Engineer: The target is a sensory transduction regulator from Beutenbergiaceae.

Target sequence: MTATAGRVGVVTPEMLRVLVSERGEFVRDLPTGVAGRWEANAYQVVIEGTDLVVRTRWSRLLPLRAGRGAAQLVNDWNRDRLLPTLYTEASDDSLTIVASSATSIAVGLSPDQVAEVVDVALTVTAHALRSLAASVPAGS

Starting binder: SDEAELSAKLNAALDRALRFGRRLLRQIRRHADKREDRDYAEFLLRYFRRQYAQLEEVPPDDDAEAQRKAQEIAEILDELR

Analyst: The structures and binding effects here are all a model's predictions, presumably sensible estimates, and none is measured.

Engineer: The first step is H31Y, in the binder's first helix. What happens?

Analyst: Predicted binding is stronger. The histidine has no lasting contact with the target, whereas tyrosine hydrogen bonds to the backbone of target D80, probably thanks to its longer reach. Some contacts elsewhere loosen, including binder L24 against target L82. The H31Y design becomes the reference.

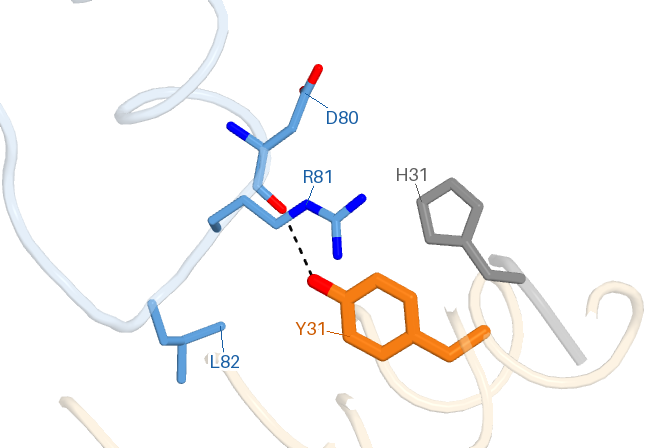
H31Y beside target D80, R81 and L82, with the old side chain gray, the new one orange and target residues blue. The close-ups each come from a single predicted structure, whose polar contacts are dashed; the description keeps to bonds found in a majority of the models.

Engineer: What about R23K, in the same helix?

Analyst: It underperforms the reference in silico. Arginine lies against target L82 and hydrogen bonds to the backbone of target R79 and R81. Lysine keeps the charge and the packing but loses those bonds, which suggests that arginine's broad guanidinium group matters beyond its charge.

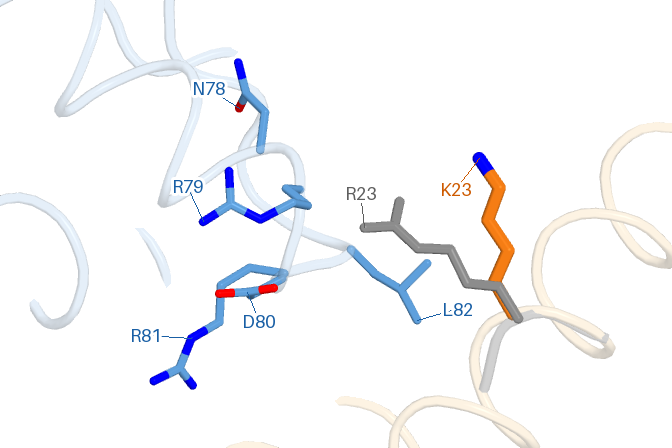
R23K with target residues N78 to L82.

Engineer: And L55M, in the second helix?

Analyst: Predicted affinity is lower. Leucine rests against target V107, while methionine only grazes it, and binder Q51 loses its hydrogen bond to the backbone of target Q113. The branched leucine may fit this spot more snugly than a flexible chain, and it stays.

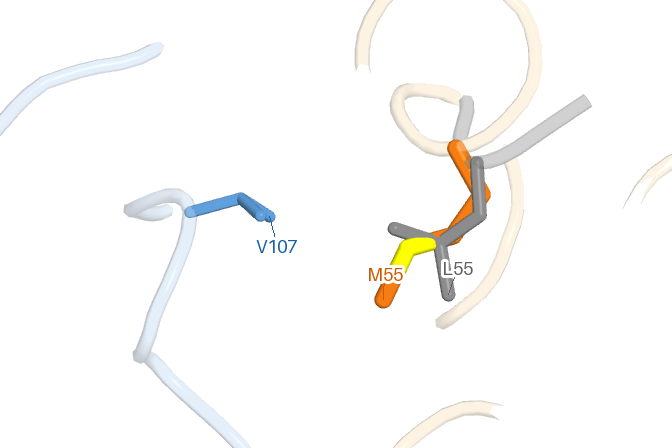
L55M next to target V107.

Engineer: How does R23H do?

Analyst: Predicted binding is much weaker. The model cannot place this binder reliably, so its contacts are unknown. Histidine is shorter than arginine and mostly uncharged, and it probably cannot reach the backbone of target R79 and R81.

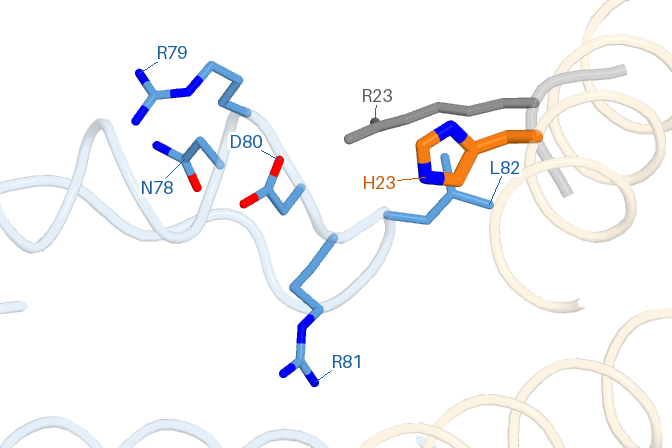
R23H with target residues N78 to L82.

Engineer: What does Y47H do in the second helix?

Analyst: It sharply lowers predicted affinity, and no dependable pose emerges. The tyrosine sits against target L83, T103 and V120 and hydrogen bonds to T103. Histidine's smaller, more polar ring is likely a poor match for that largely hydrophobic patch.

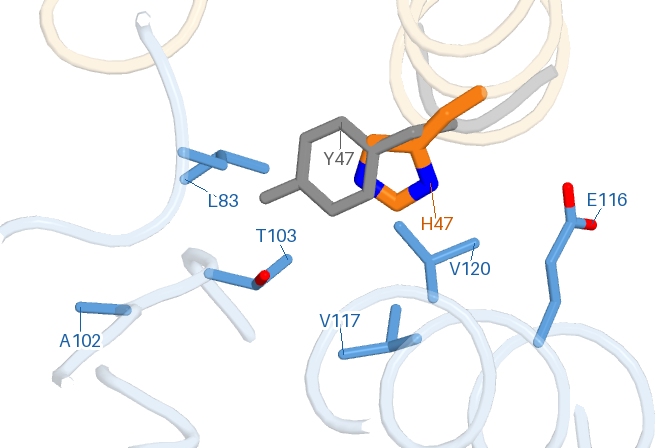
Y47H among target L83, A102, T103, V117 and V120.

Engineer: Further along that helix, what about Q54V?

Analyst: Predicted binding is about the same. Glutamine's hydrogen bond to the backbone of target G108 gives way to valine packing against target V107 and L109, while binder Q51 loses its hold on target Q113 and V117. The gains and losses seem to cancel, and the reference keeps Q54.

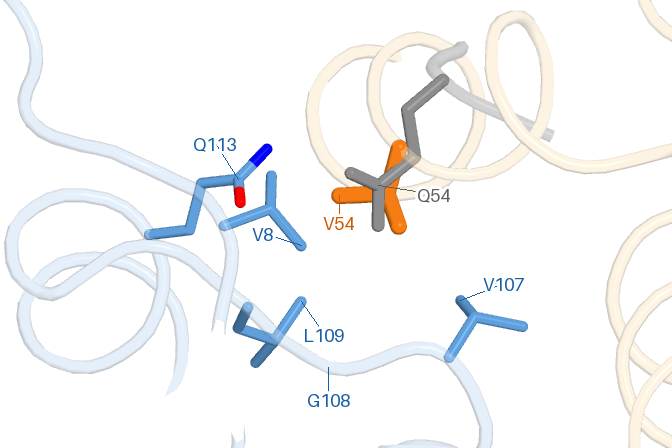
Q54V near target V107, G108, L109 and Q113.

Engineer: Suppose the change is Y47L.

Analyst: That underperforms badly in silico, with the binder's placement uncertain. Leucine is hydrophobic enough for target L83 and V120, but it is shorter than tyrosine and cannot hydrogen bond to target T103. Together with histidine, it suggests that this site favors a large ring and a polar tip combined.

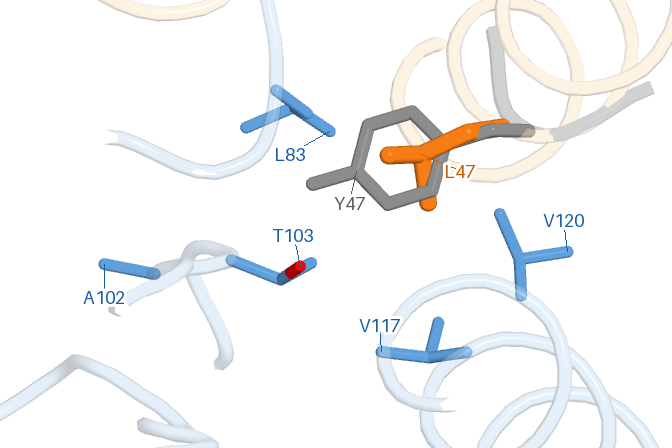
Y47L among target L83, A102, T103, V117 and V120.

Engineer: What comes of R23F?

Analyst: Predicted affinity falls steeply, and there is no trustworthy pose to inspect. Phenylalanine could in principle cover target L82, but its ring has no donor to replace arginine's hydrogen bonds to the target backbone.

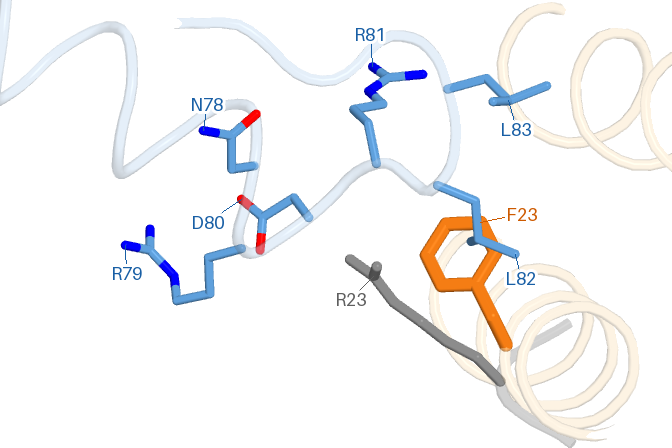
R23F laid onto the earlier design's pose, with target residues N78 to L83.

Engineer: And Y40K, in the second helix?

Analyst: Predicted binding is far weaker, and the model settles on no clear arrangement. Tyrosine packs against target R81 and V124 and hydrogen bonds to the backbone of target L82 and L83. Lysine lacks the flat ring and would bring a positive charge near R81, either of which could be costly.

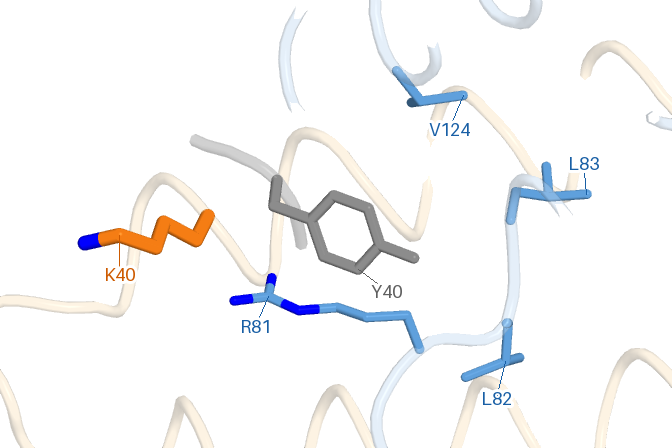
Y40K laid onto the earlier design's pose, with target R81, L82, L83 and V124.

Engineer: How about shortening a side chain in that helix with Q51N?

Analyst: It underperforms in silico. Asparagine still touches target V117 but lacks glutamine's hydrogen bond to the backbone of target Q113, plausibly because it is a carbon shorter. Binder Q54 picks up a bond to Q113 instead. Since Q54V loses the same Q51 bond with no net penalty, this may be only part of the explanation.

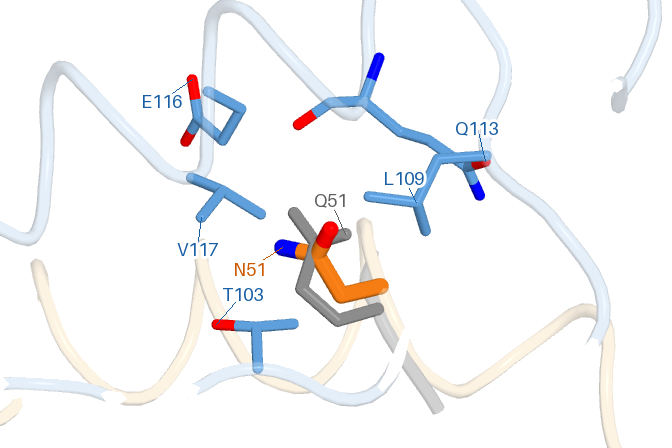
Q51N near target T103, Q113, E116 and V117.

Engineer: Back in the first helix, what does L24M give?

Analyst: Much lower predicted affinity, with no reliable pose. The leucine only brushes target L82, so its contacts with the target do not explain a drop this large. It might help hold the binder's own helices in position, but that is a guess.

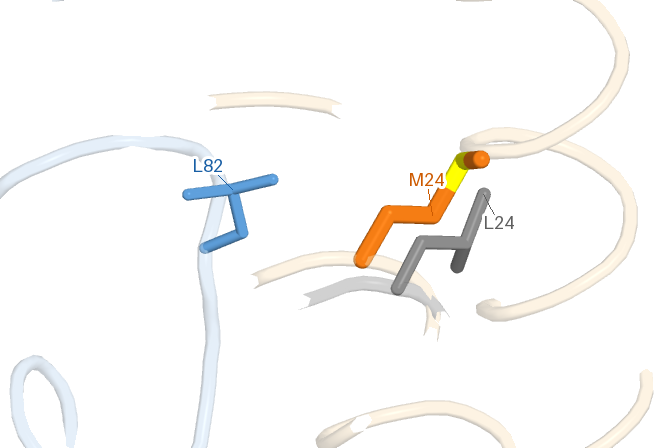
L24M beside target L82.

Engineer: What about Q54N?

Analyst: Predicted affinity is essentially unchanged. Asparagine gives up the hydrogen bond to the backbone of target G108 and touches target V8 instead, and binder Q51 again lets go of target Q113 and V117. Position 54 appears tolerant, but the reference stays as it is.

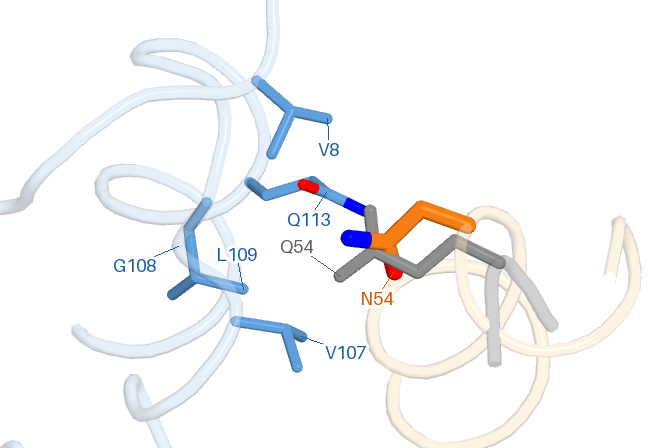
Q54N near target V8, V107, G108 and L109.

Engineer: How does R23I fare?

Analyst: It underperforms by a wide margin in silico, and its pose is unresolved. Isoleucine is short and nonpolar, so it cannot reproduce arginine's bonds to the backbone of target R79 and R81. A greasy side chain beside target L82 is apparently not enough.

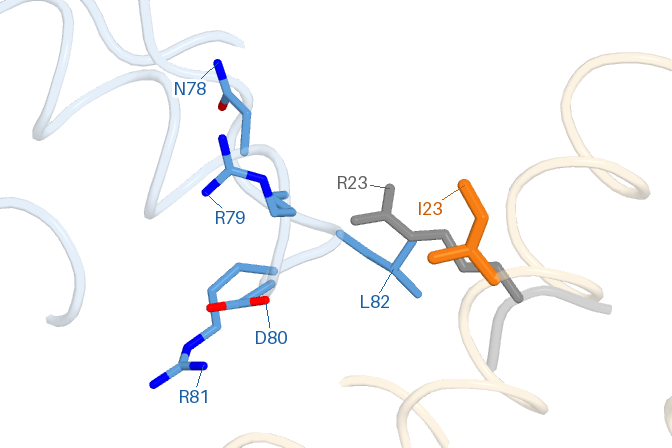
R23I with target residues N78 to L82.

Engineer: And R23Y?

Analyst: Predicted binding weakens greatly, again without a dependable pose. Tyrosine can donate a hydrogen bond, but a hydroxyl on a rigid ring probably cannot match arginine's reach and spread of donors. Lysine, which shares arginine's flexibility and charge, is the least damaging of these substitutes. R23 stays.

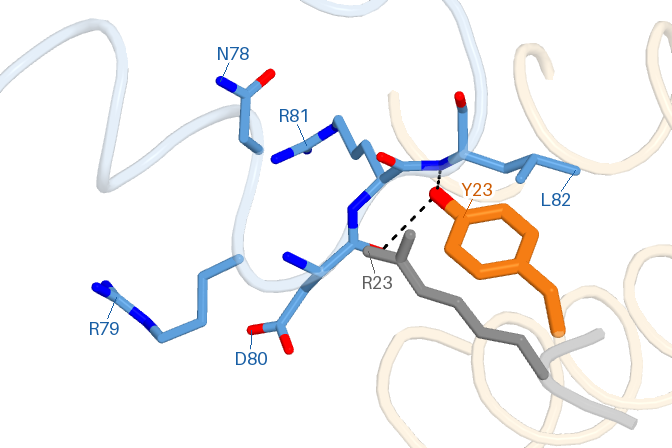
R23Y with target residues N78 to L82.

Engineer: What happens with F43A, in the second helix?

Analyst: Predicted binding is much stronger. Phenylalanine packs against target T123, while alanine only skims target V120, T123 and V124. Elsewhere, binder D37 gains a hydrogen bond to target H127, binder Y31 meets target L82, and binder R16 meets target S104. Binder R50 and Q51 lose hydrogen bonds to target Q113, and binder K9 leaves target T50. Removing the bulky ring plausibly lets the binder seat better against the target helix. The reference now carries H31Y and F43A.

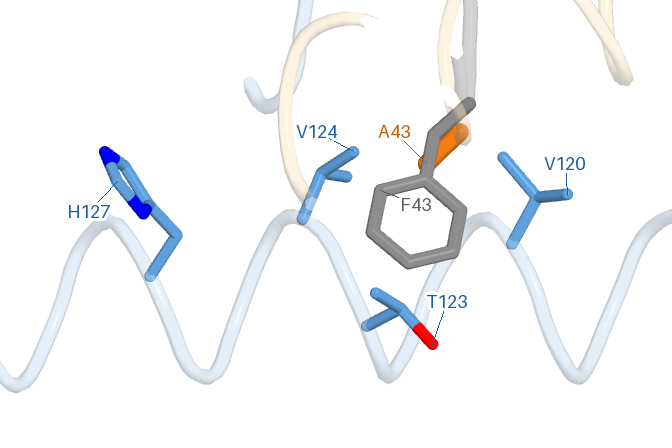
F43A facing target V120, T123, V124 and H127.

Engineer: What if that position then changes again, with A43R?

Analyst: Predicted affinity is lower. Arginine packs against target T123 and V124, but the contacts that binder R16, Y31 and D37 gain with alanine disappear. That supports the idea that bulk here props the partners apart, so A43 stays.

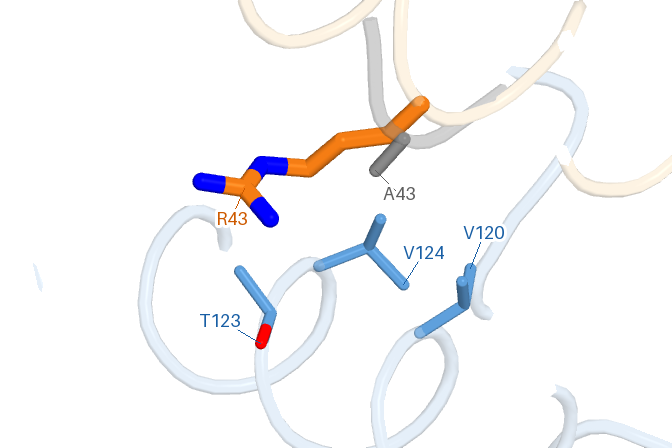
A43R facing target V120, T123 and V124.

Engineer: How about K9R, early in the first helix?

Analyst: It performs on a par with the reference in silico. Both side chains touch target A106, and arginine also reaches target T50. The added contact seems to count for little, and K9 is kept.

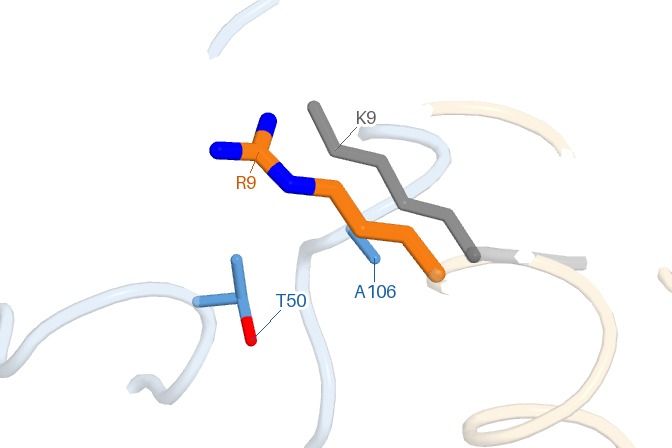
K9R beside target T50 and A106.

Engineer: And R50L, in the second helix?

Analyst: It outperforms the reference in silico. Arginine here packs only against target Q113, whereas leucine also covers target E116 and V117. A compact hydrophobic side chain probably suits V117 and the carbon stems of its polar neighbors. This change is carried forward.

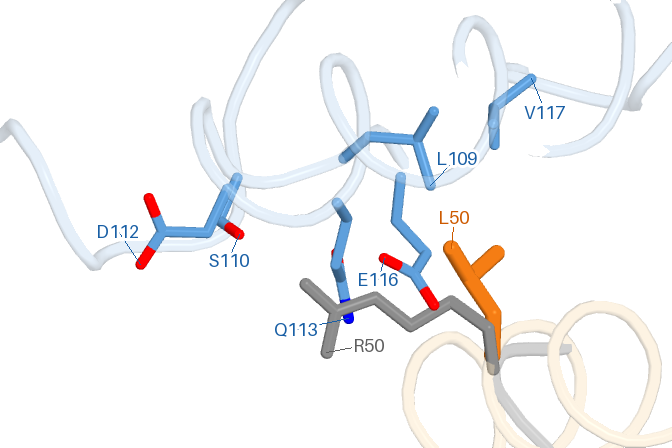
R50L near target L109, Q113, E116 and V117.

Engineer: Which design comes out best overall?

Analyst: The one combining H31Y, F43A and R50L. Its predicted binding is far stronger than the starting binder's, and the model is confident in its interface.

Final binder: SDEAELSAKLNAALDRALRFGRRLLRQIRRYADKREDRDYAEALLRYFRLQYAQLEEVPPDDDAEAQRKAQEIAEILDELR

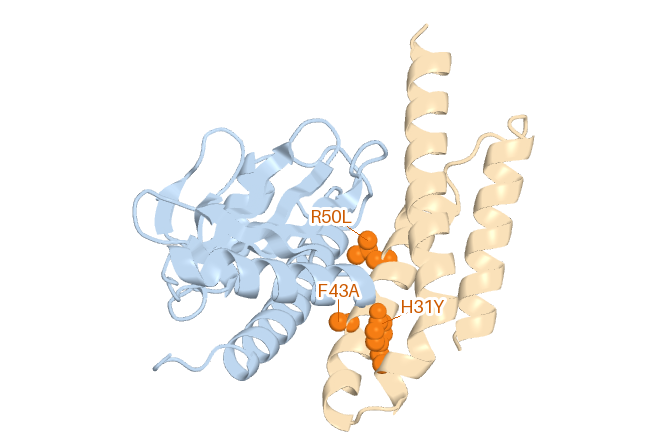
The whole final complex, with the target pale blue, the binder pale orange and side chains that differ from the start as orange spheres.

Engineer: So what does this target want from a binder?

Analyst: The predictions favor side chains that hydrogen bond to the backbone around target R79 to L83 while packing against that stretch. On the binder, that means arginine at 23 and tyrosines at 31 and 40. Binder F20 and L44 also cover target L82 and L83, and binder R16 forms a salt bridge with target D51, though none of these is varied. Binder position 47 favors tyrosine, which combines hydrophobic packing with a hydrogen bond to target T103.

Along the target helix from Q113 to H127, the predictions favor a small alanine at binder position 43 and a leucine at 50. They also prefer glutamine over asparagine at 51, and leucine over methionine at 24 and 55, while binder positions 9 and 54 tolerate the alternatives tried. On this evidence, the main things to avoid are replacing binder R23, Y40 or Y47, disturbing L24, and putting bulk at 43.